# Fitting a helical minibinder to a ferredoxin surface

How does a small protein grip a surface that mixes greasy side chains, aromatic rings and exposed loop backbone? Nonpolar groups benefit from being covered, while polar groups need a new partner for the water they give up. That is the problem at this site on ferredoxin from Pseudoramibacter alactolyticus.

Target sequence: MPITNGPLPMFRERKRKDNQSHDSKRRKKQMAKAKADTDLCKGCRLCVGVCPVKAIEPLTEVNKKGYEIIRIDEEACIGCGQCYVMCPDYVFTVE

The starting minibinder, 84 residues long: PISPERLKKGLKNFLENAEARGLEGADKVMEAVEKKGKTPKEMLDIFLTEASKAVEKSGSEDAREFFDKFADNLKKNVEKAIAQ

Backbone model:
């Protein structure tokens, strides 16, 4: 039963630098992230207030209709969908 | 007010992030929401109940921490979206 023969279980499979199997599952599971169609935004800022990780930044830049828009920090976004749920103008999708 | 379809997708997105942190049984949670939730309010209530159970059964500290940190935010925001 030489489990010790195995390579690191290898350091494990889960522990090799990439831990291939583990990382693969995470990549397949890729967390969805919020995306914004800012042309639909009307500047209400509800999304800024509901984001629990404050990934949504209000901007002074305006869209074609003159409304101040927002930007999403996709690295900070956890994909929770609160902005999607809250926005009355359907600015967000989560994919 | 938020449609059931949009809410379902938002709840699903929340669960996918919990799954990334070790939640198990997300399929069963969403199945219950889809079969029993006829209104957005019912969908939310079912979701919170079933997801809480799934968190407890999973035993994942990371998933529990995620749920504890963000489920109240989800609840408040969905309730506001329903009231719009």

The structures are computed, not measured, and so is every verdict on whether an edit helps or hurts binding. Each trial modifies the current lead, initially the starting design, and is compared with it.

## 1. What does R21K do in the binder's first helix?

Prediction: R21K scores below the starting design. Lysine keeps the positive charge but has fewer hydrogen-bond donors than arginine. Neither design can be placed reliably on the target, so contacts cannot explain the drop.

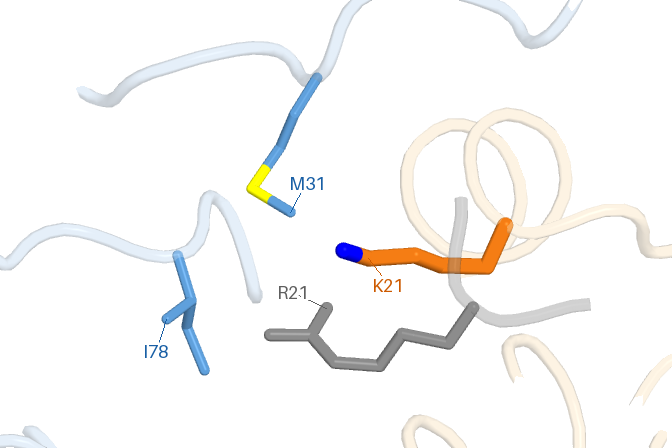
R21K near target Met31 and Ile78, with the old side chain in gray, the new one in orange and target residues in blue. Dashes in these pictures mark polar contacts in a single prediction; the text follows the consensus of the predictions, so the two can differ.

## 2. How does F70W fare in the fourth helix?

Prediction: This edit is expected to hurt. Tryptophan enlarges the aromatic side chain and adds a polar NH, but the docking stays too uncertain to say whether either matters.

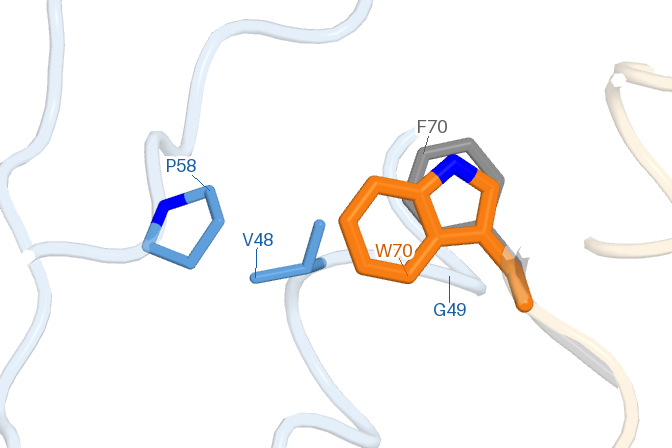
F70W with target Val48, Gly49 and Pro58, the old binder overlaid on the new pose.

## 3. What happens with R6M?

Prediction: The variant ranks lower. Methionine preserves a long, flexible side chain in helix 1 while removing its charge. Neither version has a dependable interface to inspect.

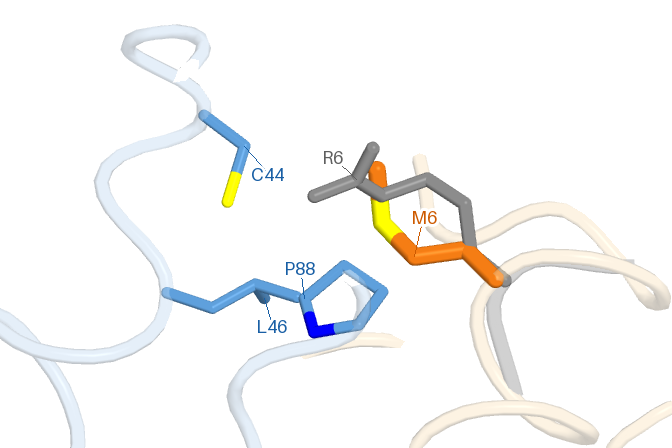
R6M with target Cys44, Leu46 and Pro88, the old binder overlaid on the new pose.

## 4. What about R21T?

Prediction: R21T is predicted to be tolerated, ranking about level with the current lead, and is not adopted. Short, neutral threonine does better here than lysine, a difference the unresolved interface leaves unexplained.

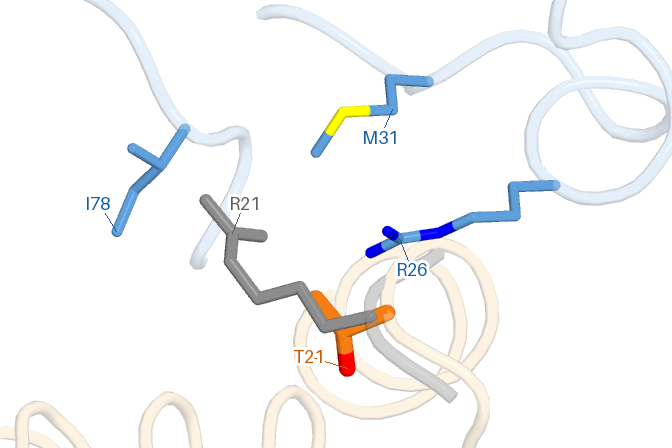
R21T with target Arg26, Met31 and Ile78.

## 5. How do F14H, R21Y, L74I and V78I work together?

Prediction: The combination scores below the current lead. In helix 1, position 14 becomes more polar and position 21 aromatic, while helix 4 exchanges similar aliphatic side chains. The binding mode remains unclear, and no edit can be singled out.

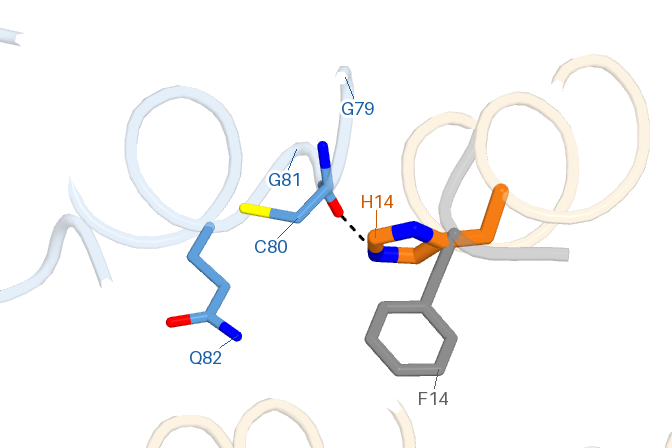
F14H with target Gly79, Cys80, Gly81 and Gln82.

## 6. What does K80H change?

Prediction: K80H is predicted to impair binding. A long, charged side chain in helix 4 becomes a compact, mostly neutral ring, with no trustworthy contacts to account for the result.

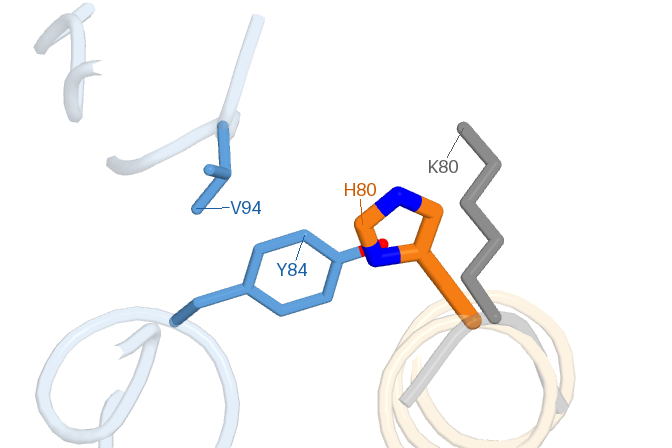
K80H with target Tyr84 and Val94, the old binder overlaid on the new pose.

## 7. Does F66Y make a difference?

Prediction: The ranking is essentially unchanged, and the binder keeps Phe66. Adding a hydroxyl to this helix 4 ring leaves the binder's placement unsettled.

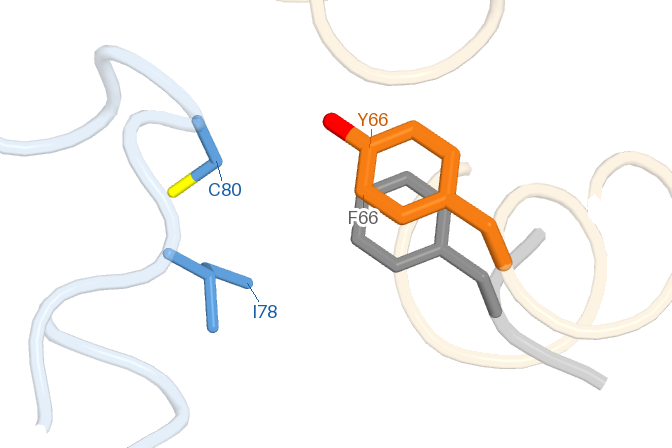
F66Y with target Ile78 and Cys80.

## 8. What is the effect of R6A?

Prediction: R6A ranks lower, so the starting design remains the current lead. Both alanine and methionine remove the guanidinium group of binder Arg6, suggesting that it is useful, although these models are too uncertain to show how.

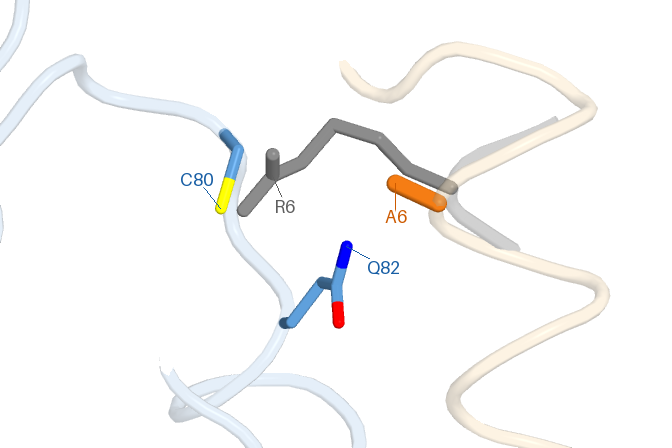
R6A with target Cys80 and Gln82, the old binder overlaid on the new pose.

## 9. How does N13I fare?

Prediction: N13I scores far above the starting design and becomes the current lead. With Asn13 the binder has no well-defined placement. With Ile13 it does, and this helix 1 side chain rests against target Tyr84 and Val94.

Asparagine's amide is costly to bury without hydrogen-bond partners, whereas isoleucine offers hydrocarbon to an aromatic ring and a valine. That match probably anchors the helix, and isoleucine's greater helix propensity may also contribute.

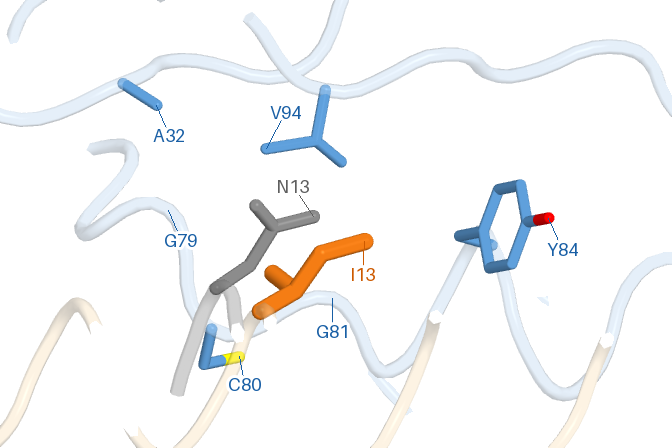
N13I with target Ala32, Gly79, Cys80, Gly81, Tyr84 and Val94.

## 10. What comes of combining R6S, N17A, L74F and K80F?

Prediction: The set is predicted to be advantageous, and all four edits join Ile13 in the current lead.

In helix 1, Arg6 lies against target Tyr84 and Tyr90 and hydrogen-bonds to the Tyr84 backbone, whereas serine only grazes those residues. N17A similarly trades hydrogen bonds to the backbone of target Ile78 and Gly79 for light contact with that loop.

In helix 4, Phe74 takes over leucine's contact with target Gln82, and Phe80 takes over lysine's with target Met86. Elsewhere, binder Arg21 gains a hydrogen bond to the target Ile78 backbone, binder Val78 meets target Val85, and binder Asn73 leaves target Pro52.

Aromatic rings pair well with methionine and can cover a glutamine, so better packing may outweigh the lost bonds. Alanine may also steady helix 1. This trial cannot separate those contributions.

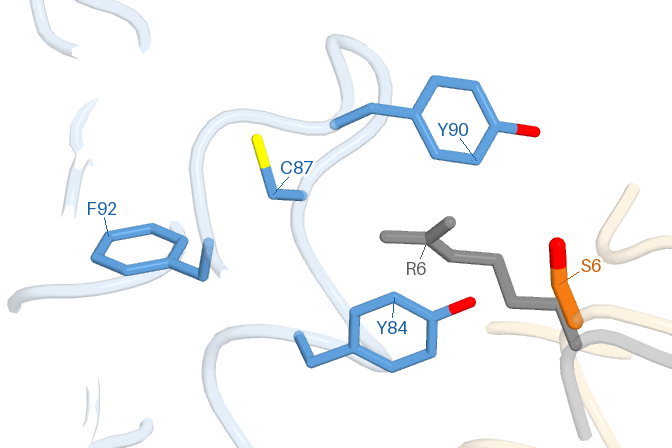
R6S with target Tyr84, Cys87, Tyr90 and Phe92.

## 11. What follows from I2V, I13F, A20M and F80V?

Prediction: This variant ranks far lower and is set aside. It no longer docks convincingly. In the current lead, Ile13 fits against target Gly81, Tyr84 and Val94, and Phe80 against target Met86. The binder's loop residue Ile2 only brushes target Val85, as its Ala20 does target Gln30 and Met31.

Phenylalanine may crowd position 13, or valine may fall short at position 80, but neither edit is tested alone.

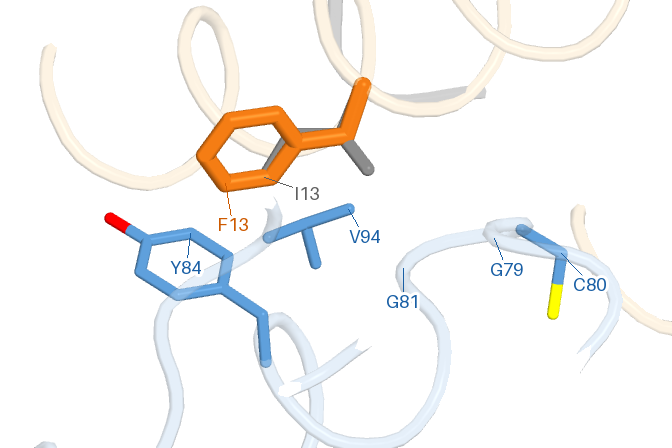
I13F overlaid on the earlier pose, with target Gly79, Cys80, Gly81, Tyr84 and Val94.

## 12. How does the binder respond to I13V, A20L, R21M and N77F?

Prediction: These edits are expected to hurt badly, and none is kept. The binder loses its defined position. Valine trims the side chain at 13, leucine adds bulk at 20, and methionine cannot reproduce Arg21's hydrogen bond to the target backbone.

Binder Asn77 sits against target Val50 and Met86 while hydrogen-bonding to target Gln82, a bond phenylalanine's ring cannot supply. Lost polar contacts are one plausible cause among several.

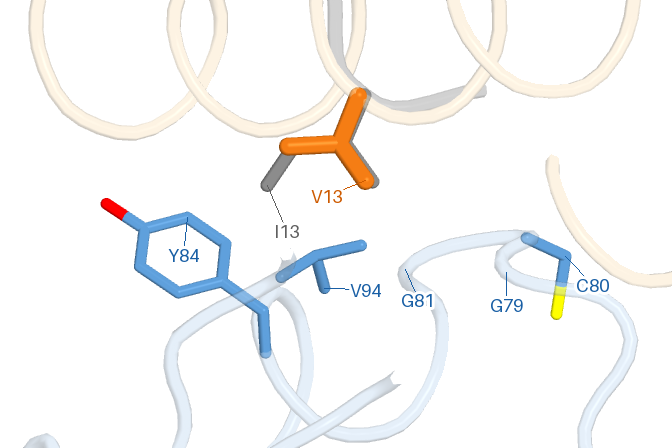
I13V overlaid on the earlier pose, with target Gly79, Cys80, Gly81, Tyr84 and Val94.

## 13. What do S6M, G10I, R21M and A81I do together?

Prediction: The design scores far below the current lead, which stands. No reliable complex emerges. Before the edits, binder Ser6 skims target Tyr84 and Tyr90, binder Gly10 skims target Tyr84 and Val85, and binder Ala81 just reaches that same valine.

Light contact need not mean spare room, and larger side chains may push the helices away. Removing binder Arg21's hydrogen bond could also contribute.

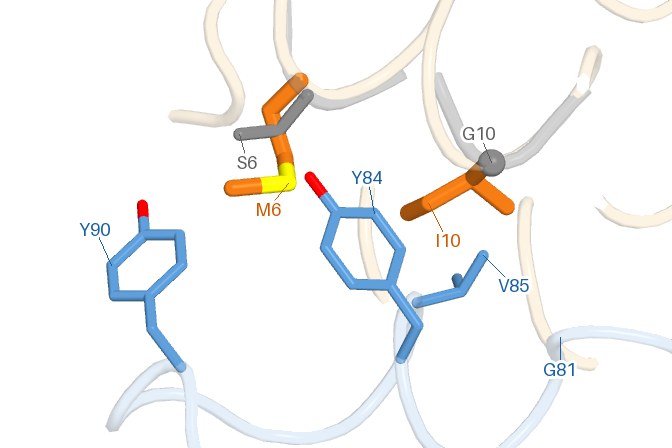
G10I and S6M overlaid on the earlier pose, with target Gly81, Tyr84, Val85 and Tyr90.

## 14. Where do I2K, R21Q, F74A and N77L take the design?

Prediction: It ranks lower and is not carried forward. The binder adopts a different pose, with Lys2 hydrogen-bonding to the backbone of target Cys80 and Leu77 lying against target Gly81, Tyr84 and Val85.

Meanwhile, binder Gln21 finds no lasting partner, Ala74 only brushes target Val85, and the contacts that binder Phe74 and Asn77 made with target Gln82 disappear. The new interactions apparently do not repay those lost.

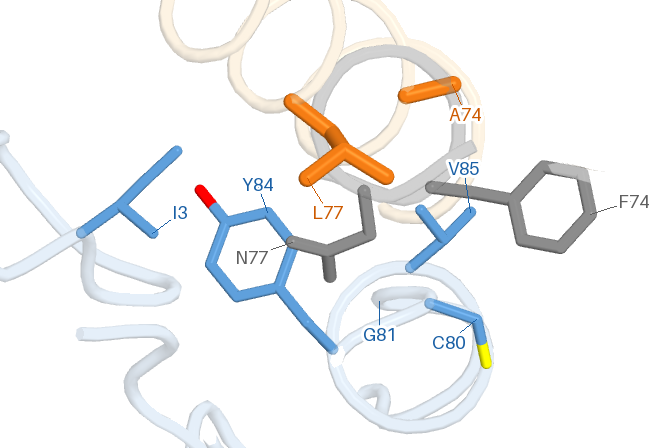
N77L and F74A with target Ile3, Cys80, Gly81, Tyr84 and Val85, the old binder overlaid on the new pose.

## 15. What happens with F74H alone?

Prediction: F74H is predicted to be severely damaging, so Phe74 stays. Phenylalanine presses against target Gln82, while the histidine variant cannot be placed with confidence. The smaller, more polar ring probably packs less well, whether against the target or within the binder. A polar target residue does not necessarily call for a polar neighbor.

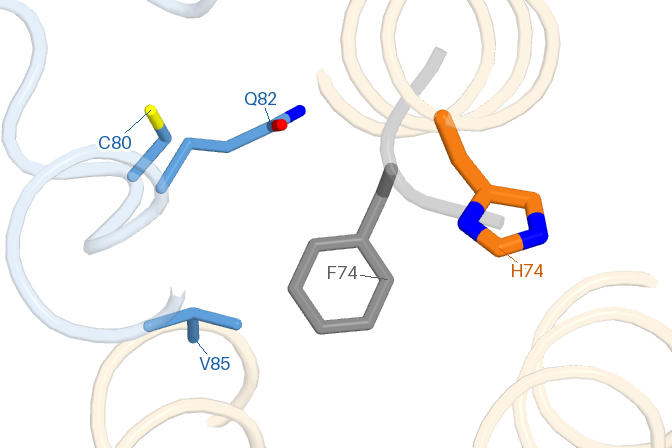
F74H with target Cys80, Gln82 and Val85.

## 16. What is the effect of S6R?

Prediction: S6R is predicted to improve binding greatly, giving a new current lead. Where serine hardly reaches target Tyr84 and Tyr90, arginine lies against both and restores the hydrogen bond to the Tyr84 backbone. Binder Ile2 also settles against target Val85.

Arginine's reach and flat, hydrogen-donating tip probably suit this aromatic patch, consistent with the lower rankings of R6M and R6A. The reversal suggests that trial 10 gained despite R6S.

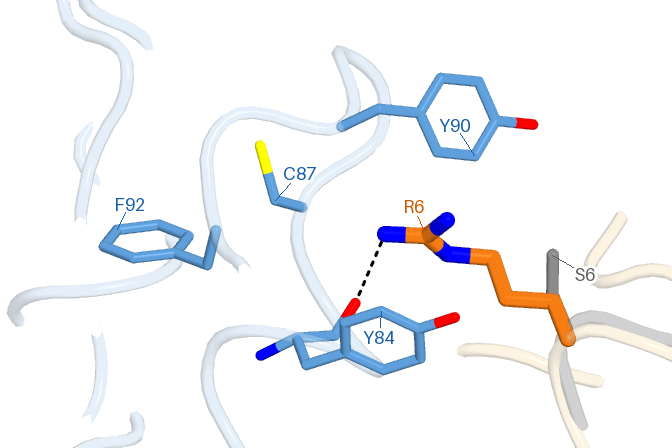
S6R with target Tyr84, Cys87, Tyr90 and Phe92.

## What this target wants from a binder

The best design comes from trial 16. It carries N13I, N17A, L74F and K80F, ranks far above the start and has a confidently predicted interface.

Final sequence: PISPERLKKGLKIFLEAAEARGLEGADKVMEAVEKKGKTPKEMLDIFLTEASKAVEKSGSEDAREFFDKFADNFKKNVEFAIAQ

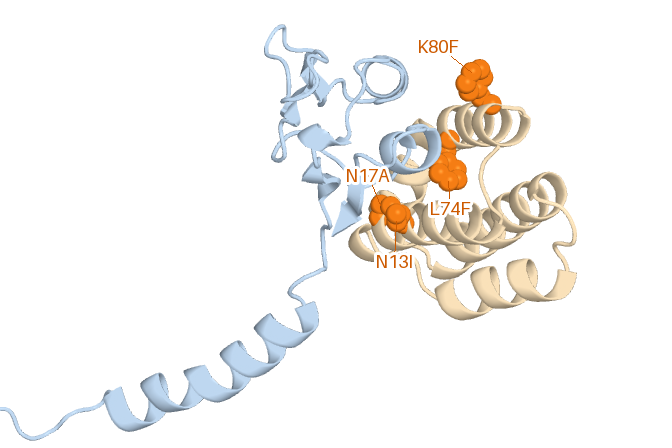
The final complex, with the target in pale blue, the binder in pale orange and side chains that differ from the start as orange spheres.

On helix 1, the predictions favor a medium-sized hydrophobe at position 13, with isoleucine against target Gly81, Tyr84 and Val94, and arginine at 6 to combine tyrosine packing with a backbone hydrogen bond. Binder Arg21 bonds to the target Ile78 backbone and joins Ala20 against target Met31. Binder Ile2, Lys9 and Phe14 add contacts with target Val85, Tyr84 and Cys80, respectively.

On helix 4, they favor phenylalanines: at 70 against target Pro52, Val53 and Ile78, at 74 against target Gln82, and at 80 against target Met86. Among them, binder Asn77 supplies a small amide that hydrogen-bonds to target Gln82.

Single edits most clearly support the binder's Arg6, Ile13 and Phe74. The predictions argue against shortening the side chain at 6, or placing asparagine at 13 or histidine at 74. More tentatively, because those edits came in groups, they discourage resizing Ile13, adding bulk at 10, 20 or 81, and removing the hydrogen-bonding groups at 21 and 77.